Fitting a nanobody to a DUF2750 domain-containing protein

The site on this DUF2750 domain-containing protein poses a mixed chemical problem: its helices and strands present charged side chains beside hydrophobic ones. Covering hydrophobic surface is generally favorable, whereas taking water away from a charge has a cost unless a partner compensates.

The target sequence is: MSDEELLEYFMYRIVEMDEVWGLKESRQWIMRVVDGHETLPVWPYRRYADEAAVGEWENMIGVAETLDFFMHQVLHKLSAQGVLVEIMPRKAAAGCLISPQRLFNFLEGMRDSRDFVLDD

The starting nanobody is: EVQLVESGGGLVQPGRSLTLSCAASGFIGIFSPMGWYRQAPGKQRELVAAIVFGKTNYIDSVRGRFTISRDNAKNSIYLQMNSLRPEDTALYYCAREKIDLVSDSETYYWGQGTQVTVSS

A model of the two together, with the target as the first chain:
């Protein structure tokens, strides 16, 4: 599954379920570094977050936020911090990296009737 | 690199219909805008129809006569052109916007074009 396929799957699922899952240790969101970027890993289902809680994340706890809170609080904060979102990392594969601003814009487009082709 | 291949152009009489096809290499997510543009002799290239997130947009001169659609399984978009007029005579291009997920950059990719000629 390509990065674009993975991202599209994630976006449809979190819009449908109104839940975005991450991992926490001692009440703090788990972040990591991928390809020199600080990232926040996220999943569309509890089961995926739980399955990812192995190895370095073995003692981490899955926690969900609503889509609105994720978009308007979490993504905004990540953008200000220069932190990327890591879509659905798995045991043997890193997730798809995306900027918080791009992800916000894509989720807005998916939920909204805005559909103009950019002409500049 | 994405390649776009248009087909389906030809010579038709006014009032007739024609279907244009555009096949893309590789997966293109629903979040990437795709569209049809046209260029008549001596005129600037203009947007005709666009699709992103399953939502469509049309210029006024074709609204109600043209329909853009997307087949994700075939990685293709189509333009159904009904009630063709001589003014629709142009070279029709398929286009996509490839969006970098991490940065603010985008790249537009164009097909070679397919000629549509509407005359008696």
């Amino acid at each position: 599954m390509s990065d674009e396929e993975l991202l599209e799957y994630f976006m449809y699922r979190i819009v449908e379920m109104d839940e975005v899952w991450g991992l926490k240790e001692s009440r703090q969101w788990i972040m990591r570094v991928v390809d020199g970027h600080e990232t926040l890993p996220v999943w569309p289902y509890r089961r995926y977050a739980d399955e990812a809680a192995v190895g370095e994340w073995e003692n981490m706890i899955g926690v969900a936020e609503t889509l609105d809170f994720f978009m308007h609080q979490v993504l905004h904060k990540l953008s200000a911090q220069g932190v990327l979102v890591e879509i659905m990392p798995r045991k043997a594969a890193a997730g798809c990296l995306i900027s918080p601003q791009r992800l916000f814009n894509f989720l807005e487009g998916m939920r909204d009737s805005r559909d103009f082709v950019l002409d500049d | 690199e994405v390649q776009l291949v248009e087909s389906g152009g030809g010579l038709v009489q006014p009032g007739r219909s024609l279907t244009l096809s555009c096949a893309a290499s590789g997966f293109i997510g629903i979040f990437s805008p795709m569209g049809w543009y046209r260029q008549a002799p001596g005129k600037q290239r203009e947007l005709v129809a666009a699709i992103v997130f399953g939502k469509t947009n049309y210029i006024d001169s074709v609204r109600g006569r043209f329909t853009i659609s997307r087949d994700n399984a075939k990685n293709s978009i189509y333009l159904q052109m009904n009630s063709l007029r001589p003014e629709d005579t142009a070279l029709y291009y398929c286009a996509r916007e490839k969006i970098d997920l991490v940065s603010d950059s985008e790249t537009y990719y164009w097909g070679q074009g397919t000629q549509v000629t509407v005359s008696s």

All structures and outcomes here come from computed models of the complex, not from measurements. Residues are numbered sequentially along each chain, not by an antibody scheme. Every substitution is in the binder, and each mutant is compared with its parent, the best design so far.

1. What happens on changing isoleucine 28 to valine in CDR1? Result: The substitution is predicted to be tolerated, with about the same rank, and the parent stays. Either side chain only grazes the target's Glu4, so the lost methylene probably contributes little.

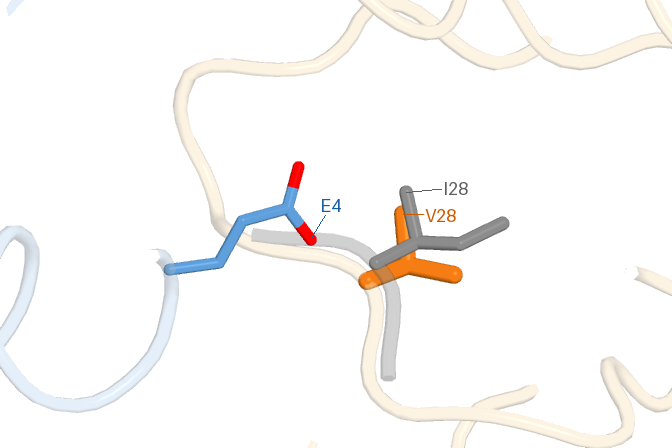
Isoleucine 28 to valine beside target Glu4, with the old side chain gray, the new one orange and the target blue. Each close-up shows one of several predicted models, with close polar atoms joined by dashes; only those that persist from model to model count as bonds in the text.

2. How does isoleucine 30 to leucine, also in CDR1, fare? Result: The mutant ranks far lower and is dropped. Ile30 rests against the target's Glu8 and hydrogen-bonds to it through the backbone, whereas the mutant cannot be placed reliably. Since the two residues are isomers, side-chain shape seems to matter here.

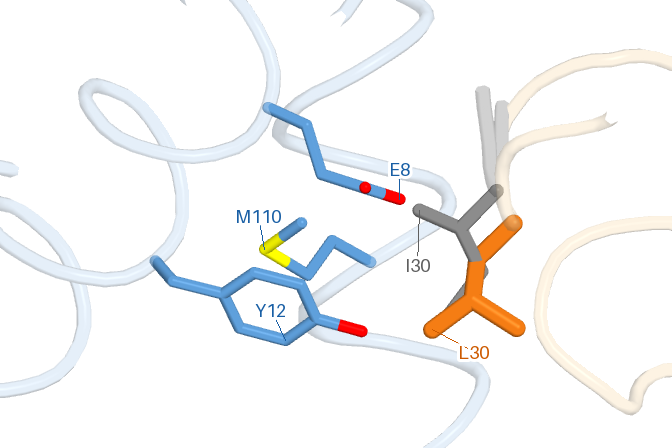
Isoleucine 30 to leucine, with target Glu8, Tyr12 and Met110.

3. What if isoleucine 30 to leucine is combined with serine 103 to histidine in CDR3? Result: The pair is predicted to be damaging and is not kept. In the parent, the backbones of Ile30 and Ser103 hydrogen-bond to the target's Glu8 and Arg102, respectively. The mutant's pose is uncertain, so contacts cannot explain why the setback is milder than with leucine alone.

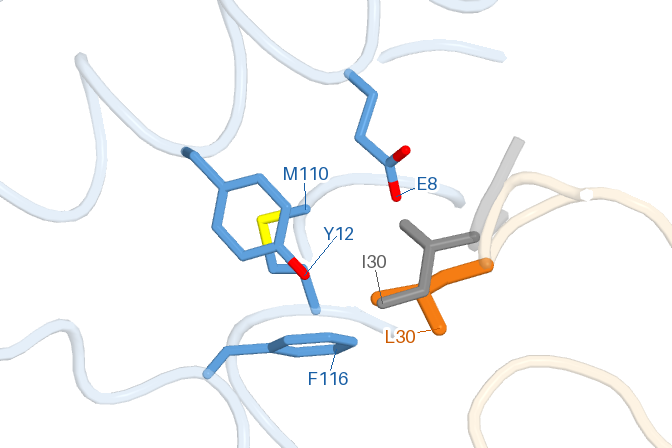
Isoleucine 30 to leucine in the double mutant, with target Glu8, Tyr12, Met110 and Phe116.

4. What follows from arginine 96 to isoleucine together with valine 102 to isoleucine, both in CDR3? Result: The modelled interaction gets stronger, and this mutant becomes the parent. Arg96's salt bridge to the target's Glu4 disappears and Ile96 finds no lasting partner, but the binder's Lys98 takes over the bridge. Ile102 lies on the target's Leu84 and Leu97, as valine does, and may cover these hydrophobic strand residues more fully. Neither substitution can be credited alone.

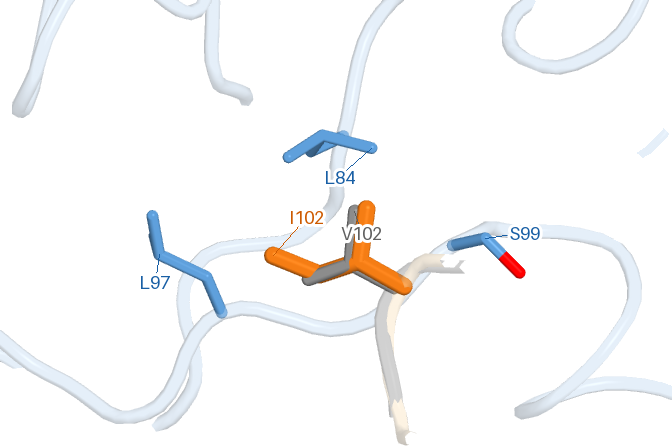
Valine 102 to isoleucine, with target Leu84, Leu97 and Ser99.

5. How does the design respond to phenylalanine 53 to valine in CDR2 plus leucine 101 to phenylalanine in CDR3? Result: It ranks far lower, so the parent stands. Phe53 lies against the target's Phe106, Gly109 and Met110, with a backbone hydrogen bond to Ser113; Val53 merely brushes Met110. Phe101 keeps leucine's contacts and adds the target's Glu4 and Cys96. The binder shifts, rearranging CDR1 contacts and losing Ile30's hydrogen bond and Lys98's salt bridge. Lost packing at 53, crowding at 101, or both could be responsible.

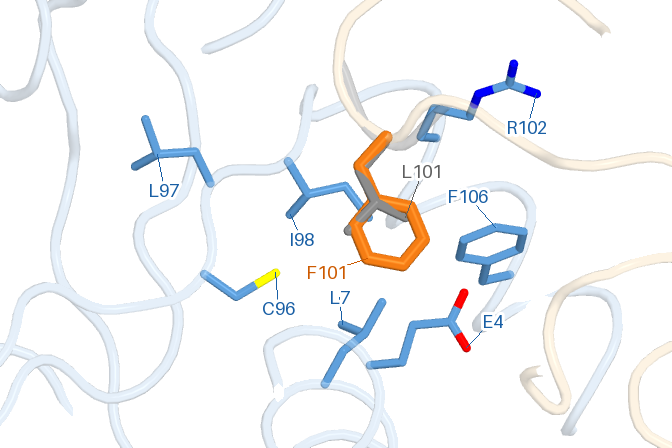
Leucine 101 to phenylalanine, with target Leu7, Cys96, Ile98 and Phe106.

6. What does leucine 101 to tryptophan do alone? Result: It is predicted to diminish binding greatly and is discarded. Leu101 nestles among the target's Leu7, Ile98 and Phe106, while its backbone hydrogen-bonds to that of the target's Ser99. No dependable pose emerges with tryptophan, which suggests that the indole is too bulky for this spot.

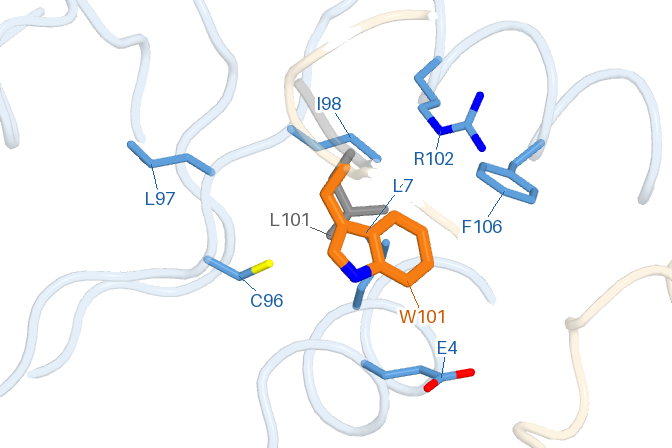
Leucine 101 to tryptophan, with target Leu7, Ile98, Arg102 and Phe106.

7. Where does phenylalanine 27 to tyrosine, in CDR1, leave the design? Result: The mutant ranks lower, and phenylalanine stays. Phe27 lies across the target's Glu4, Glu5 and Glu8. Tyr27 keeps the packing on Glu4 and Glu5 but meets Glu8 through a hydrogen bond instead. That bond may not repay the cost of stripping water from the hydroxyl and carboxylate.

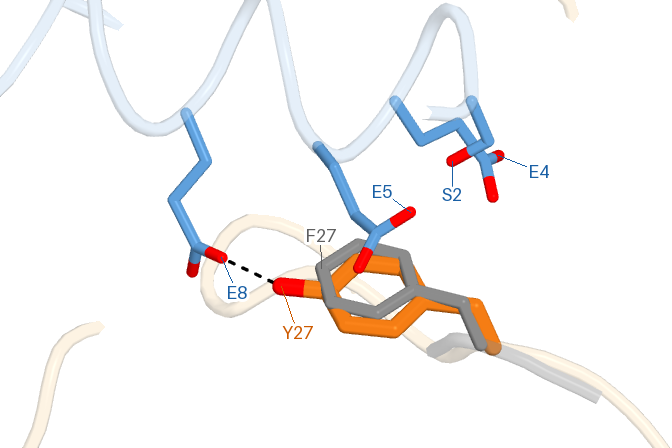
Phenylalanine 27 to tyrosine, with target Ser2, Glu4, Glu5 and Glu8.

8. What is the effect of isoleucine 102 to glutamate in CDR3? Result: The modelled interaction gets much weaker, and the parent is retained. Ile102 covers the target's Leu84 and Leu97, while the mutant has no trustworthy placement. A likely reason is that leucines offer a carboxylate nothing in exchange for its water.

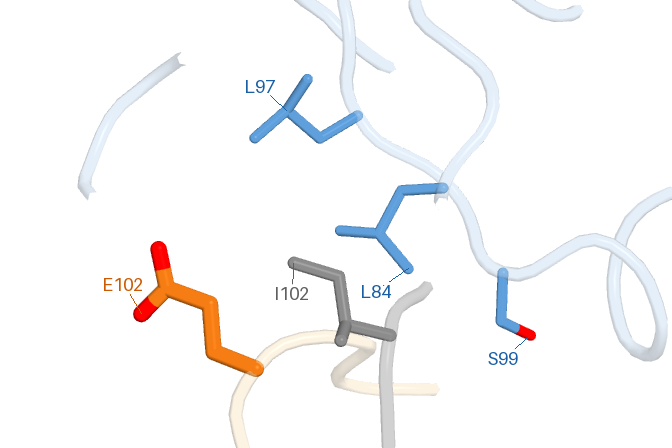
Isoleucine 102 to glutamate, laid onto the parent's pose, with target Leu84, Leu97 and Ser99.

9. How does isoleucine 99 to proline in CDR3 fare? Result: Proline is predicted to be advantageous and is carried forward. Ile99 touches the target's Arg102 and Phe106; Pro99 keeps only Phe106, while the binder's Phe53 gains contact with the target's Met11. Proline restricts the backbone, so it may hold the loop in a shape that seats the binder better.

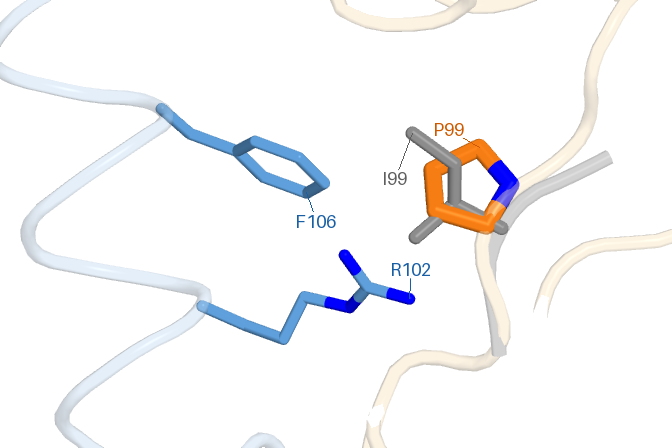
Isoleucine 99 to proline, with target Arg102 and Phe106.

10. What does isoleucine 30 to leucine do in this new parent? Result: The mutant ranks far lower and is set aside. This time the contacts can be read: Leu30 keeps the packing and backbone hydrogen bond with the target's Glu8 and also reaches Tyr12, but the binder's Phe27 loses its contact with Glu8. Moving the side-chain branch may disturb CDR1, although these modest changes hardly explain so large a drop.

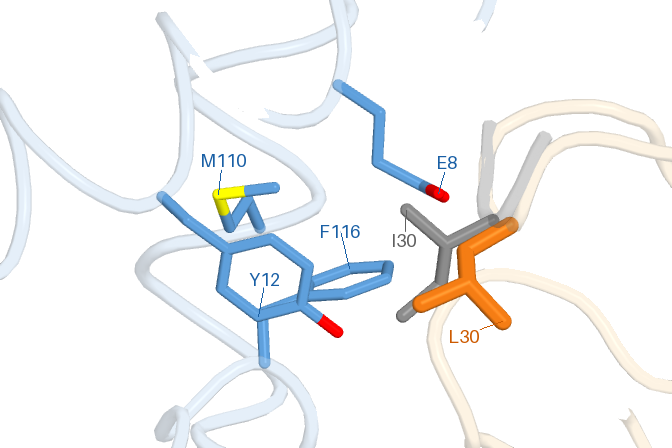
Isoleucine 30 to leucine, with target Glu8, Tyr12, Met110 and Phe116.

11. What comes of leucine 101 to glutamate in CDR3? Result: It is predicted to be severely damaging, so leucine remains. The parent's fit against the target's Leu7, Ile98 and Phe106 gives way to an uncertain pose, plausibly because burying a charge there is costly. Taken with the tryptophan mutant, this suggests that the position needs both nonpolar character and moderate size.

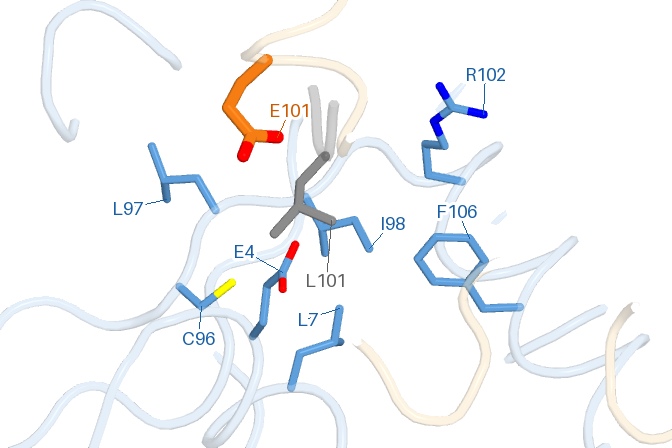
Leucine 101 to glutamate, laid onto the parent's pose, with target Leu7, Ile98 and Phe106.

12. What happens on changing isoleucine 96 to arginine, the starting residue at this CDR3 position? Result: The substitution is predicted to boost binding and joins the parent. Where Ile96 has no stable contact, Arg96 forms a salt bridge with the target's Glu4. The binder's Lys98 gives up its bridge, and the backbone of its Gly29 gains a hydrogen bond to Glu4. Arginine may position that glutamate better than lysine does.

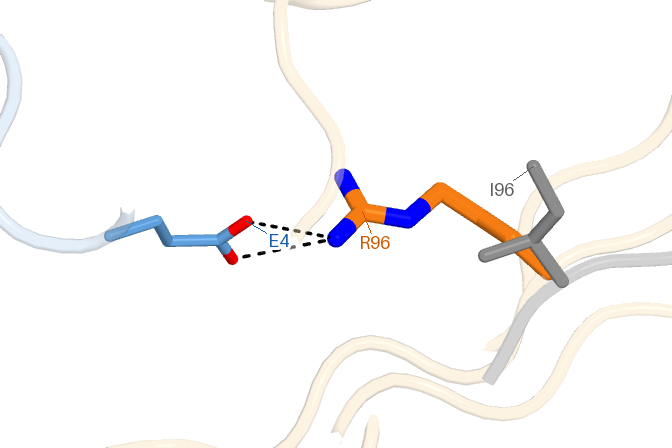
Isoleucine 96 to arginine, with target Glu4.

13. How does CDR1 respond to isoleucine 30 to methionine with phenylalanine 31 to lysine? Result: The modelled interaction gets far weaker, and neither is kept. In the parent, Ile30 engages the target's Glu8, and Phe31 sits among the target's Glu4, Leu7, Glu8 and Phe106. The mutant cannot be positioned with confidence. Despite the nearby acids, lysine may be a poor replacement for a packed ring, but methionine could also be at fault.

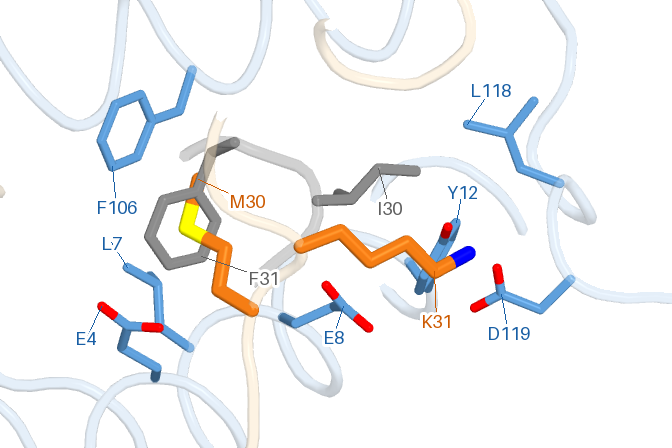
Phenylalanine 31 to lysine and isoleucine 30 to methionine, laid onto the parent's pose, with target Glu4, Leu7, Glu8, Tyr12 and Phe106.

14. What about phenylalanine 31 to glutamate in CDR1 with glycine 54 to glutamate in CDR2? Result: This mutant ranks far lower, leaving the parent unchanged. Of the ring's packing partners on the target, Glu31 retains only Phe106, and it brings negative charge close to Glu4. Position 54 has no persistent contact before or after. The binder moves, with Ile30 reaching the target's Tyr12 and Phe53 leaving the target's Met11. Repulsion and lost packing at 31 are plausible causes, though the substitutions are not tested separately.

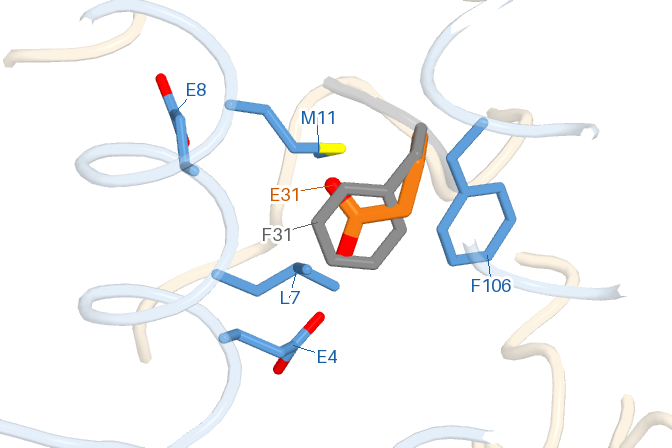
Phenylalanine 31 to glutamate, with target Glu4, Leu7, Glu8, Met11 and Phe106.

15. What is the effect of phenylalanine 53 to serine in CDR2? Result: Serine is predicted to diminish binding sharply and is not adopted. The ring spans the target's Met11, Phe106, Gly109 and Met110, whereas Ser53 only skims Gly109, Ser113 and Phe116. The binder's Phe31 picks up Met11, but its Ile30 no longer packs against the target's Glu8. A small side chain apparently leaves this hydrophobic patch uncovered, consistent with the earlier mutant containing Val53.

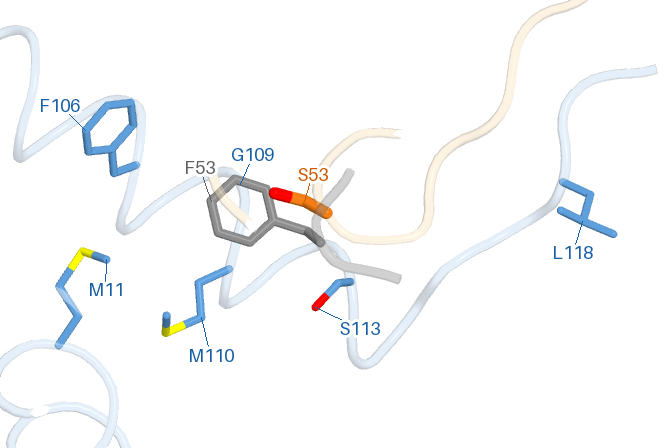
Phenylalanine 53 to serine, with target Met11, Phe106, Gly109, Met110 and Ser113.

16. Where does glycine 54 to leucine, in CDR2, leave the design? Result: Its rank is about the same, so leucine is predicted to be tolerated, but the parent stays. Gly54 makes no consistent contact, and Leu54 only just reaches the target's Ser113. This position seems to lie at the rim, with spare room but little to grip.

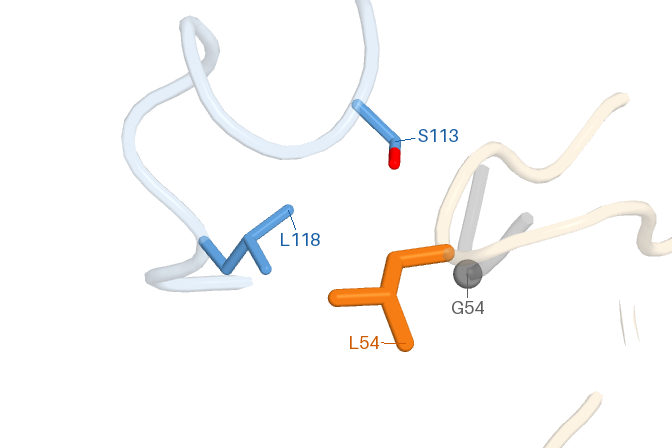
Glycine 54 to leucine, with target Ser113 and Leu118.

The best design is mutant 12, which ranks far higher than the start and has a confidently predicted interface. With Arg96 restored, its net substitutions are isoleucine 99 to proline and valine 102 to isoleucine.

Its sequence is: EVQLVESGGGLVQPGRSLTLSCAASGFIGIFSPMGWYRQAPGKQRELVAAIVFGKTNYIDSVRGRFTISRDNAKNSIYLQMNSLRPEDTALYYCAREKPDLISDSETYYWGQGTQVTVSS

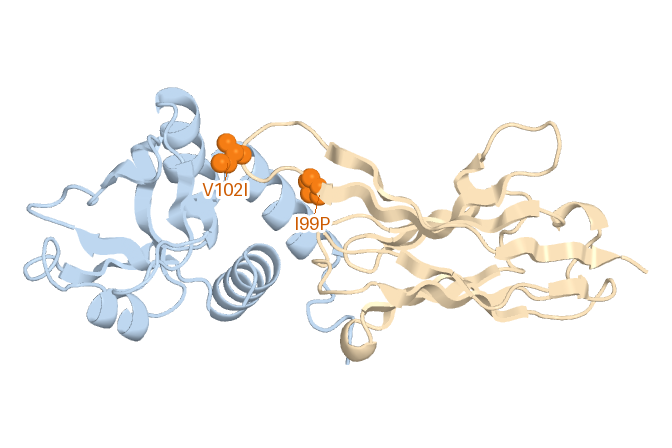
The final complex, with the target pale blue, the binder pale orange and the side chains that differ from the start as orange spheres.

Against this target, the predictions favor closely fitted hydrophobic side chains. The binder's Phe31, Phe53, Pro99 and Leu101 gather around the target's Phe106, while the binder's Ile102 covers the target's Leu84 and Leu97. In CDR1, phenylalanine is preferred to tyrosine at 27, and isoleucine to leucine at 30. The target's charges have polar partners: Glu4 pairs with the binder's Arg96 and Gly29 backbone, Glu8 with its Ile30 backbone, and Arg102 with its Glu106 and the CDR3 backbone at 100, 103 and 105.

The predictions disfavor glutamate at binder positions 101 and 102, a bulky ring at 101, a small residue at 53 and, on the evidence of double mutants only, either charge at 31. Positions 28 and 54 accept the substitutions tried, without gain. The modelled preference is for aromatic rings at 27, 31 and 53, suitably shaped aliphatic side chains at 30, 101 and 102, proline at 99 and arginine at 96.